Target, protein Ta0236 from Thermoplasma acidophilum: MHDLIMSMAEVDISLDIGTKAVRLARAAASSYLRNEKLPDPPADPIFQEKHGVFTTINTYPGNTLRGCIGFPEPYYPLGEGIIRSSIYAATEDPRFEPMKIDEISHVTFEVSILTQPVEITVNPEDRPKAVHIGRDGLIAVYNGASGLLLPQVATEYRMNPEEFLEALCEKAGLWEGCWKYKKVKISKFQATVFGEKDPEGVVEKR

Starting design, a 68-residue minibinder: RKLSDSESMAKLKALSAKELGPDAKLQVMYWPDERGETSLAILATKDGREYMLYIDDDNEARIKRLRQ

Co-folded model of the target and the binder:
Amino acid sequence: MHDLIMSMAEVDISLDIGTKAVRLARAAASSYLRNEKLPDPPADPIFQEKHGVFTTINTYPGNTLRGCIGFPEPYYPLGEGIIRSSIYAATEDPRFEPMKIDEISHVTFEVSILTQPVEITVNPEDRPKAVHIGRDGLIAVYNGASGLLLPQVATEYRMNPEEFLEALCEKAGLWEGCWKYKKVKISKFQATVFGEKDPEGVVEKR
Amino acid sequence: RKLSDSESMAKLKALSAKELGPDAKLQVMYWPDERGETSLAILATKDGREYMLYIDDDNEARIKRLRQ
Repeated sequence: MHDLIMSMAEVDISLDIGTKAVRLARAAASSYLRNEKLPDPPADPIFQEKHGVFTTINTYPGNTLRGCIGFPEPYYPLGEGIIRSSIYAATEDPRFEPMKIDEISHVTFEVSILTQPVEITVNPEDRPKAVHIGRDGLIAVYNGASGLLLPQVATEYRMNPEEFLEALCEKAGLWEGCWKYKKVKISKFQATVFGEKDPEGVVEKR
Repeated sequence: RKLSDSESMAKLKALSAKELGPDAKLQVMYWPDERGETSLAILATKDGREYMLYIDDDNEARIKRLRQ
């Protein structure tokens, strides 16, 4: 049962769905920049389900960050979240100038779809065993303080599970070892990432 | 010297209360860098208008009105 459940979580979103998600992101930004009617989300049920989402736009061929905005909490149906995050990533990311329509053929779109967070309910001493590096993102909440780390932070900084939990405590503004305290709520989530190989090109799962 | 999410949230909520009043609806936003480290921001809605509140490079809270 555990292996089957973990396997289904790891293979949760098909390439077909991911391709539709990325196409929606590009269409939303393009339509917005042209002052045209925004696209409707695909009919597939997942686009009506609430998910956290990020849209990332990178330069092409340079592959450097051009904009990235997201809503980690599942406030919006996925389709609406993709449309919003794409438009904001293209035009409202304060790190960059608003995108112009002639730029859109020189960027690639990437969509990260987040699972709903699941609380890690094991005894605090066993929490590191419940964390899968490279798969899991983490959220900590305690007495109004909170912090979030995306899955790639652990691999980018070569952290083991205990180090990742410590980084989470720091991100939340909590104390060293906060994850060892039962009343600190720790949750995990996964992100499935799809992106264009080249502008408007084949979408791949990352 | 990056602010924690909790420190950022406190600064942004204070700015929201000052600029938009206590009634604004607040939703968390994030923008990650290329390594996946996130900076917390807030999407605030007041009277049908949307605003982004964010922490700048000097750890100061800023607000801008979003296009409609």

The site centred on the target strand running from Cys68 to Phe71. The binder's first strand lay alongside it, with Tyr30 pairing backbone to backbone with target Gly70. On one flank, binder Asp5 and Thr38 met target Lys171, while Arg35 and Glu37 reached the target helix carrying Glu156 and Tyr157. On the other, binder Glu50 and Lys64 formed salt bridges with target Arg84 and Glu92, respectively. All structures and effects reported here were computed by prediction, not measured.

Candidate 1 changed binder serine 4 to glutamate and arginine 35 to isoleucine. With these replacements, the binder was predicted to bind far less tightly than the starting design, which remained the baseline. Ile35 kept contact with target Tyr157 but could not form arginine's salt bridge to Glu156, and binder Thr38 lost its side-chain hydrogen bond to target Lys171. Glu4, now against target Gly173, may also have contributed.

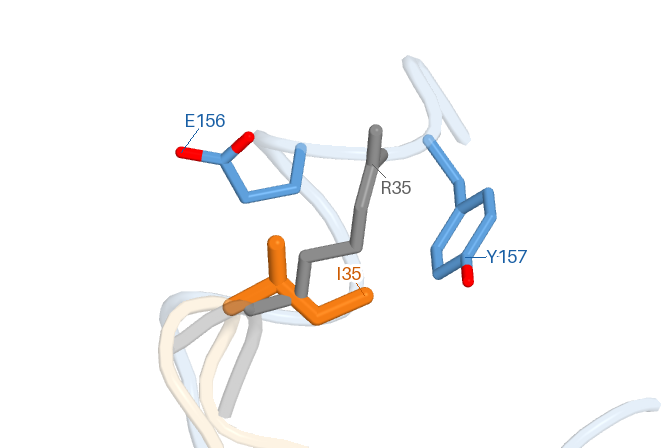
Arginine 35 to isoleucine beside target Glu156 and Tyr157, with the old side chain gray, the new one orange and target residues blue. Here and below, any dashes link polar atoms that lie close in one sampled model; the text follows the consensus of the predictions, so the two can differ.

Candidate 2 changed proline 32 to isoleucine, arginine 35 to tyrosine and glutamate 37 to methionine. The set appeared beneficial to predicted binding and became the baseline. Met37 gave up a hydrogen bond to target Tyr157 but spread across target Leu149, Val153, Tyr157 and Lys171, a plausible home for a nonpolar chain. Ile32, having the backbone NH that proline lacks, hydrogen-bonded to target Cys68. Tyr35 rested on target Tyr157, and the Glu156 salt bridge seemed dispensable here.

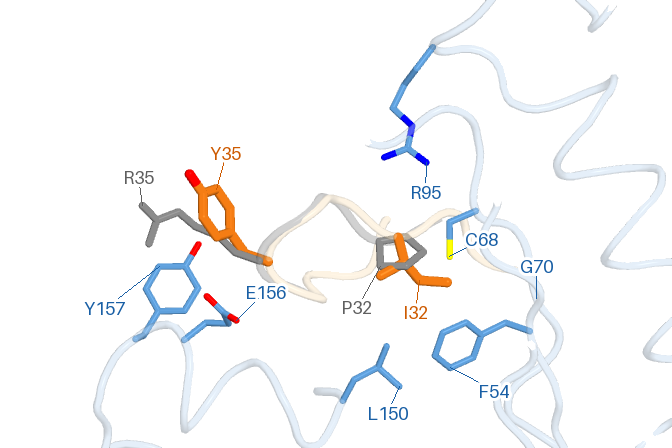
Proline 32 to isoleucine and arginine 35 to tyrosine, with target Phe54, Cys68, Leu150, Glu156 and Tyr157.

Candidate 3, tryptophan 31 to aspartate and lysine 64 to arginine: no clear predicted effect, baseline kept. Asp31 left target Ile69 and Pro94 and sat near the like-charged target Asp93, while Arg64 preserved the salt bridge to target Glu92. The contacts did not explain why the aspartate was tolerated.

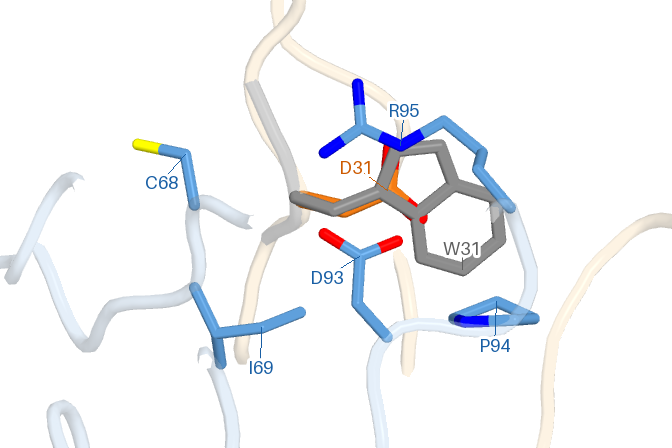
Tryptophan 31 to aspartate, with target Ile69, Asp93, Pro94 and Arg95.

Candidate 4 changed glutamine 27 to lysine and isoleucine 32 back to proline; relative to the baseline, predicted binding improved slightly, and both were carried forward. Lys27 lay along target Tyr75 and Tyr76 and hydrogen-bonded to the latter, a fit for a long chain with a polar tip. Pro32 gave up the backbone bond to target Cys68 but still covered target Phe54, Cys68 and Leu150.

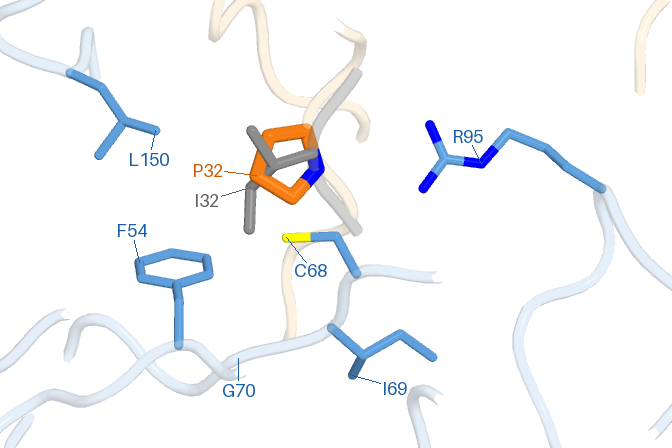
Isoleucine 32 to proline, with target Phe54, Cys68, Arg95 and Leu150.

When serine 6 to histidine and lysine 27 to phenylalanine were introduced in candidate 5, predicted binding declined, and the pair was dropped. His6 lacked serine's hydrogen bonds to the backbone of target Ser146 and Ala172, and Phe27 could not hydrogen-bond to target Tyr76. Either replacement could have been responsible.

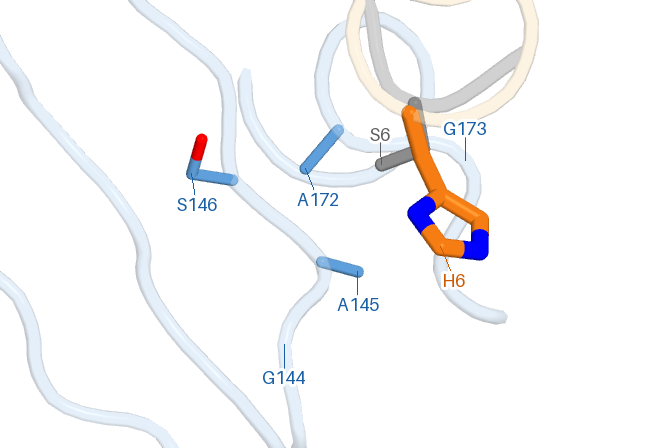
Serine 6 to histidine, with target Ala145, Ser146 and Ala172.

Applied to the baseline, glycine 36 to leucine and threonine 38 to aspartate (candidate 6) were predicted to be highly detrimental and were discarded. Despite its complementary charge, Asp38 formed no salt bridge with target Lys171 and lost threonine's side-chain hydrogen bond. Leu36 only grazed the target, and binder Pro32 came away from target Phe54 and Leu150. Replacing a flexible glycine may have distorted this stretch.

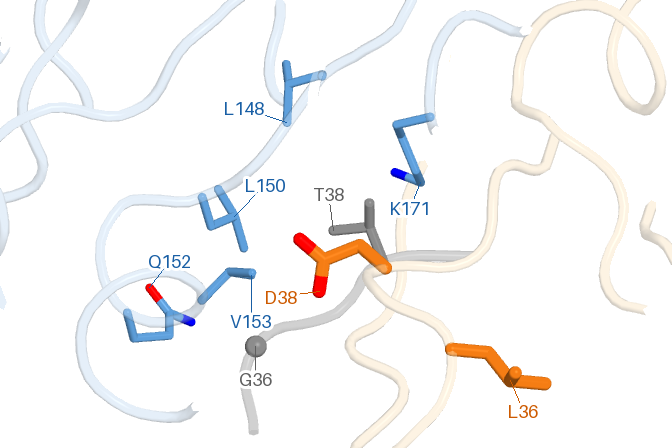
Threonine 38 to aspartate and glycine 36 to leucine, with target Leu150, Val153 and Lys171.

With serine 6 to threonine, tyrosine 35 to histidine and methionine 37 to isoleucine, candidate 7 was predicted to bind about as tightly, and the baseline stood. Thr6 conserved the hydroxyl and its bonds to the target backbone. His35 hydrogen-bonded to target Glu156, and the shorter Ile37 still reached target Val153 and Tyr157.

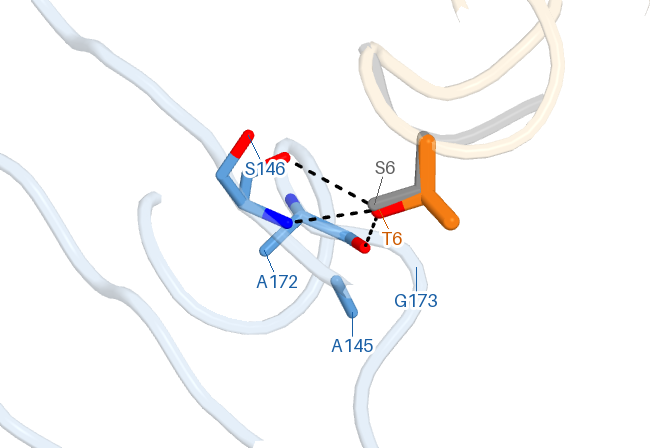
Serine 6 to threonine, with target Ala145, Ser146 and Ala172.

Candidate 8, lysine 27 to tyrosine and glutamate 50 to lysine, appeared detrimental to predicted binding and was not kept. Lys50 replaced a salt bridge to target Arg84 with two neighbouring positive charges and lost the hydrogen bond to target Tyr88. Repulsion was a likely cost, although Tyr27 also lacked the bond to target Tyr76.

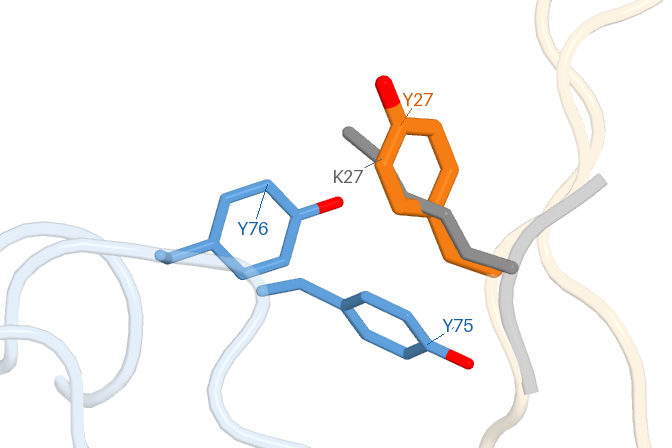
Lysine 27 to tyrosine, with target Tyr75 and Tyr76.

Candidate 9, lysine 27 to phenylalanine, tryptophan 31 to leucine and arginine 67 to tyrosine: no clear predicted effect, baseline kept. Leu31 settled against the nonpolar target Ile69 and Pro94. Phe27 lost the hydrogen bond to target Tyr76, and Tyr67 those to target Tyr32 and Asn35. Gains and losses may have cancelled.

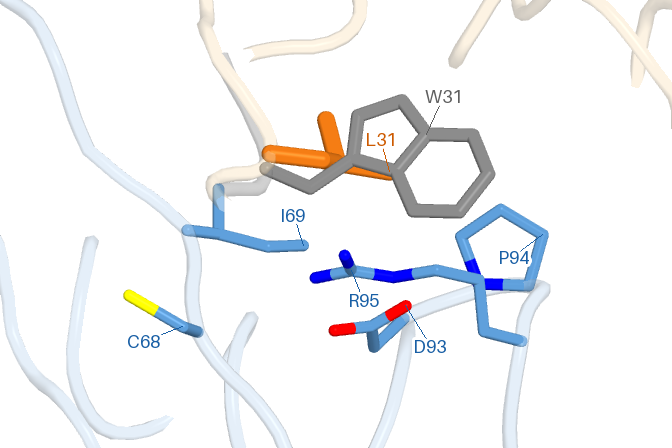
Tryptophan 31 to leucine, with target Ile69, Pro94 and Arg95.

Candidate 10 changed aspartate 5 to serine and leucine 43 to isoleucine; predicted binding deteriorated sharply, and neither was retained. Ser5 kept a backbone link to target Lys171 but lost the salt bridge to it, the hydrogen bond to target Leu148 and contact with target Gly147. Binder Met37 and Thr38 also lost contacts with that lysine. Since Ile43 still met target Phe71, the missing carboxylate was the likelier cause.

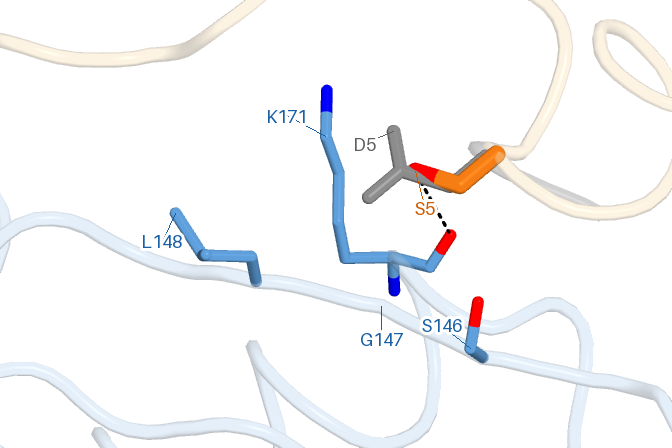
Aspartate 5 to serine, with target Gly147, Leu148 and Lys171.

When candidate 11 introduced serine 4 to histidine, serine 6 to asparagine and proline 32 to phenylalanine, predicted binding declined slightly, leaving the baseline in place. His4 and Asn6 made new contacts around target Gly173, and Phe32 added a backbone bond to target Cys68. Binder Asp5, however, lost its hold on target Gly147 and Leu148, perhaps outweighing those gains.

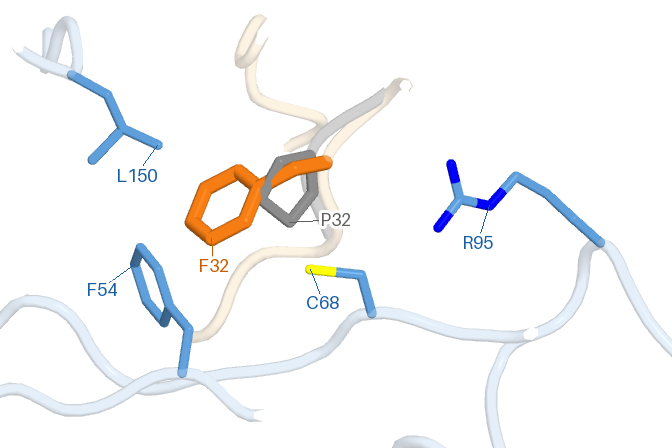
Proline 32 to phenylalanine, with target Phe54, Cys68, Arg95 and Leu150.

Applied to the baseline, serine 6 to asparagine and arginine 67 to lysine (candidate 12) were predicted to be neutral and were not adopted. Asn6 lost the hydrogen bonds to target Ser146 and Ala172, and Lys67 those to target Tyr32 and Asn35. Neither set seemed essential, so the missing bonds at position 6 were unlikely to explain candidate 5 alone.

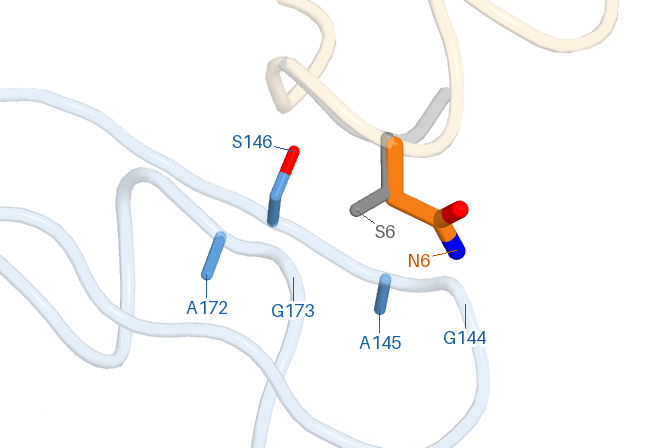
Serine 6 to asparagine, with target Ala145, Ser146 and Ala172.

With tyrosine 35 to histidine and glutamate 50 to tryptophan, candidate 13 was predicted to bind less tightly and was dropped. Trp50 leaned on target Arg84 without the salt bridge or the bond to target Tyr88. His35 again bonded to target Glu156 and had been tolerated in candidate 7. That pointed to the lost glutamate, though binder Met37 also slipped off target Val153 and Tyr157.

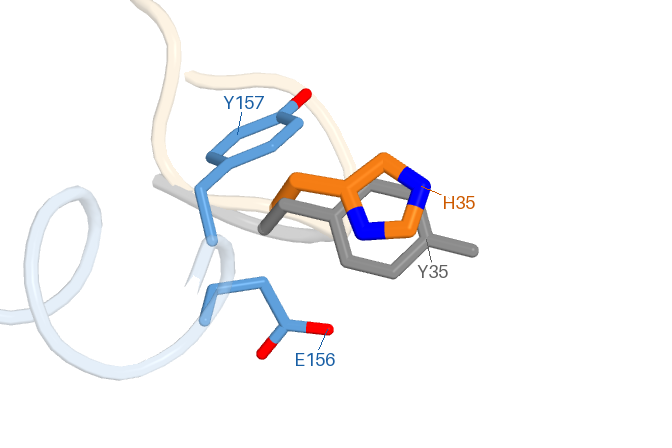
Tyrosine 35 to histidine, with target Glu156 and Tyr157.

Candidate 14, tryptophan 31 to serine and aspartate 33 to methionine, appeared detrimental to predicted binding and was set aside. Ser31 hydrogen-bonded to target Cys68, Asp93 and Arg95, but both it and binder Met52 left target Pro94. Lost nonpolar cover may have mattered. Yet aspartate had been tolerated at 31, so Met33 could not be excluded despite its marginal target contact.

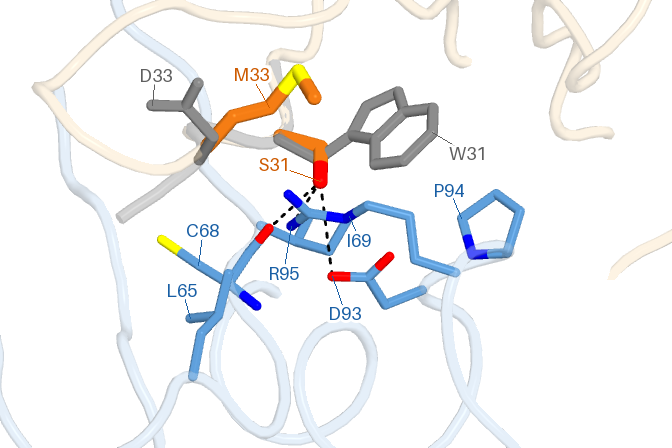
Tryptophan 31 to serine and aspartate 33 to methionine, with target Cys68, Asp93, Pro94 and Arg95.

Candidate 15, serine 6 to threonine, proline 32 to tryptophan and tyrosine 54 to leucine: no clear predicted effect, baseline kept. Each new residue kept its predecessor's partners: Thr6 the target backbone, Leu54 target Pro94, and Trp32 target Phe54, Cys68 and Leu150. That last patch apparently had room for a large ring.

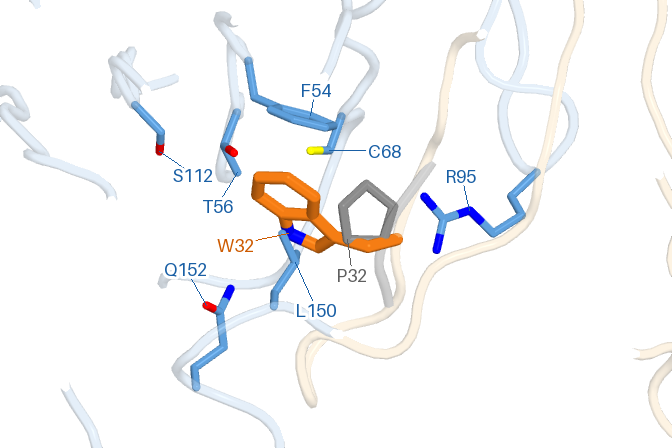
Proline 32 to tryptophan, with target Phe54, Cys68, Arg95 and Leu150.

Candidate 16 changed methionine 29 to threonine, tyrosine 30 to valine and aspartate 33 to glutamine; predicted binding deteriorated greatly, and the baseline stood. Thr29 still touched target Phe71 but no longer Ile69 or Tyr88. Val30 kept the backbone pairing but lost target Leu148, and Gln33 stayed peripheral. Shortening two adjacent side chains probably thinned the centre of the interface.

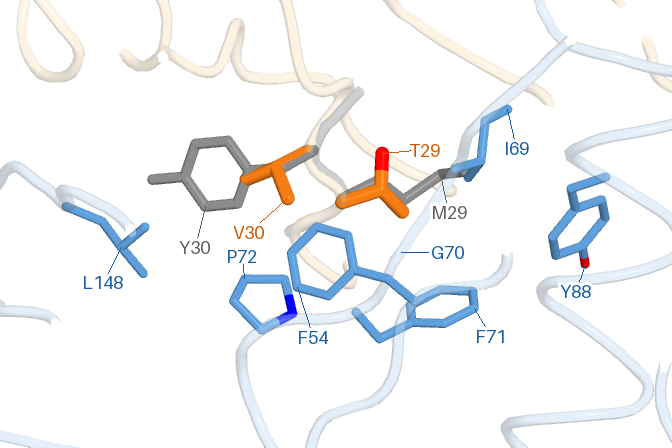
Tyrosine 30 to valine and methionine 29 to threonine, with target Ile69, Phe71, Tyr88 and Leu148.

When tryptophan 31 to leucine and methionine 37 to isoleucine were introduced in candidate 17, predicted binding improved, and this became the baseline. Leu31 traded contact with target Arg95 for Ile69 while keeping Pro94, and Ile37 sat on target Val153 and Tyr157. Compact, branched chains may suit these nonpolar spots. Each had appeared earlier in a neutral combination, so neither could take sole credit.

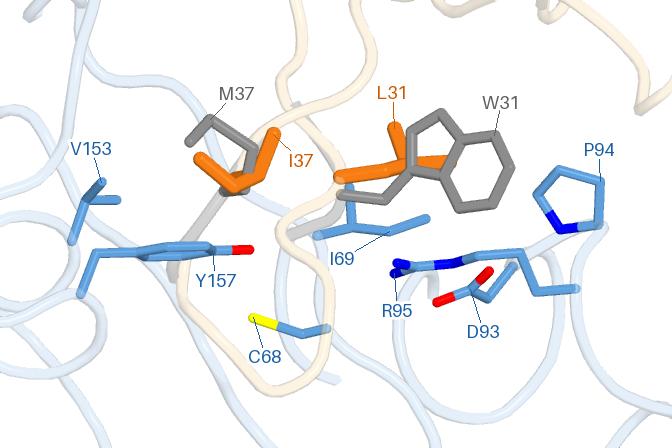
Tryptophan 31 to leucine and methionine 37 to isoleucine, with target Ile69, Pro94, Val153 and Tyr157.

Applied to this baseline, valine 28 to isoleucine, tyrosine 30 to threonine and leucine 43 to threonine (candidate 18) were predicted to be neutral and were not adopted. Ile28 added contact with target Pro72 and Tyr75, possibly offsetting Thr43's retreat from target Phe71. Thr30 kept the same contacts as the earlier Val30, hinting that position 29 mattered more in candidate 16.

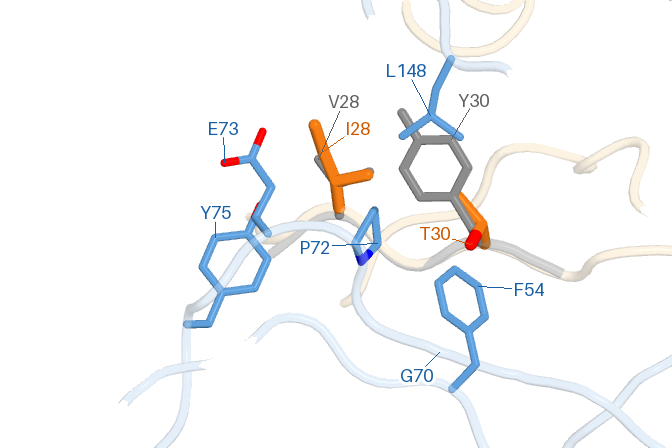
Tyrosine 30 to threonine and valine 28 to isoleucine, with target Phe54, Gly70, Pro72 and Tyr75.

With serine 4 to threonine, lysine 27 to glutamate and tyrosine 35 to arginine, candidate 19 was predicted to bind about as tightly, leaving the baseline unchanged. Glu27 still hydrogen-bonded to target Tyr76, suggesting that the sign of the charge mattered little there. Arg35 lay on target Tyr157 without regaining its salt bridge, and Thr4 met target Gly173.

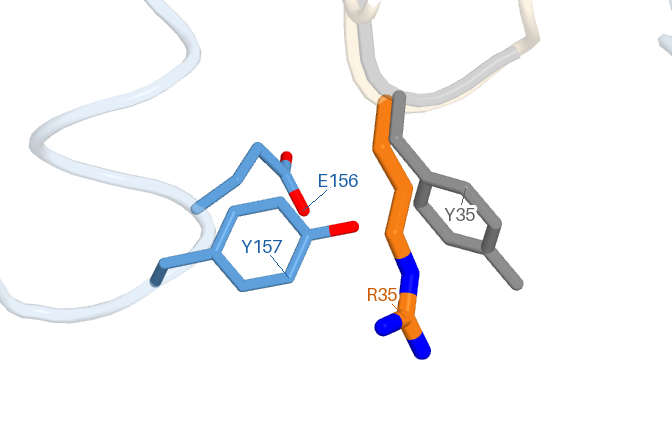
Tyrosine 35 to arginine, with target Glu156 and Tyr157.

The best design overall was candidate 17, predicted to bind far better than the start, with a confidently modelled interface. It carried glutamine 27 to lysine, tryptophan 31 to leucine, arginine 35 to tyrosine and glutamate 37 to isoleucine.

Final sequence: RKLSDSESMAKLKALSAKELGPDAKLKVMYLPDEYGITSLAILATKDGREYMLYIDDDNEARIKRLRQ

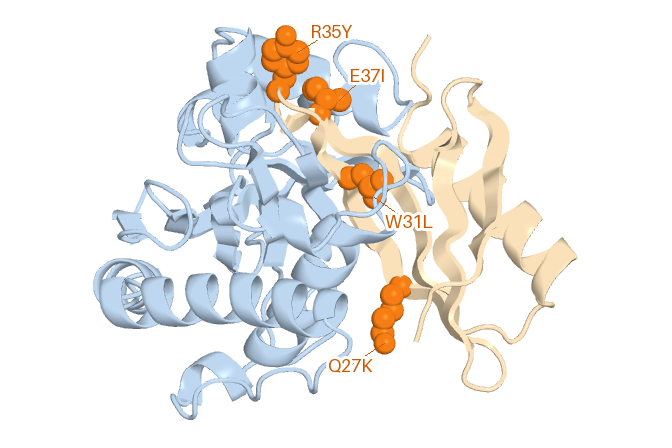
The final complex, with the target pale blue, the binder pale orange and side chains that differ from the start as orange spheres.

The predictions favored a binder strand paired with target Gly70 and lined with nonpolar side chains: a long Met29 across target Ile69, Phe71 and Tyr88, Leu31 on target Ile69 and Pro94, and proline or another hydrophobic residue at 32 over target Phe54 and Leu150. They also favored a nonpolar residue at binder position 37 against target Val153 and Tyr157 and, more weakly, a side chain at 27 that hydrogen-bonds to target Tyr76.

The preferred polar anchors were binder Asp5 and Thr38 at target Lys171, and binder Glu50 at target Arg84. Binder positions 6, 30, 35 and 67 accepted some variety. Because replacements always came in groups, the cautions are inferences: the predictions disfavored removing either anchoring carboxylate, shortening Met29, altering the binder's Gly36 and Thr38 together, or pairing glutamate at 4 with isoleucine at 35.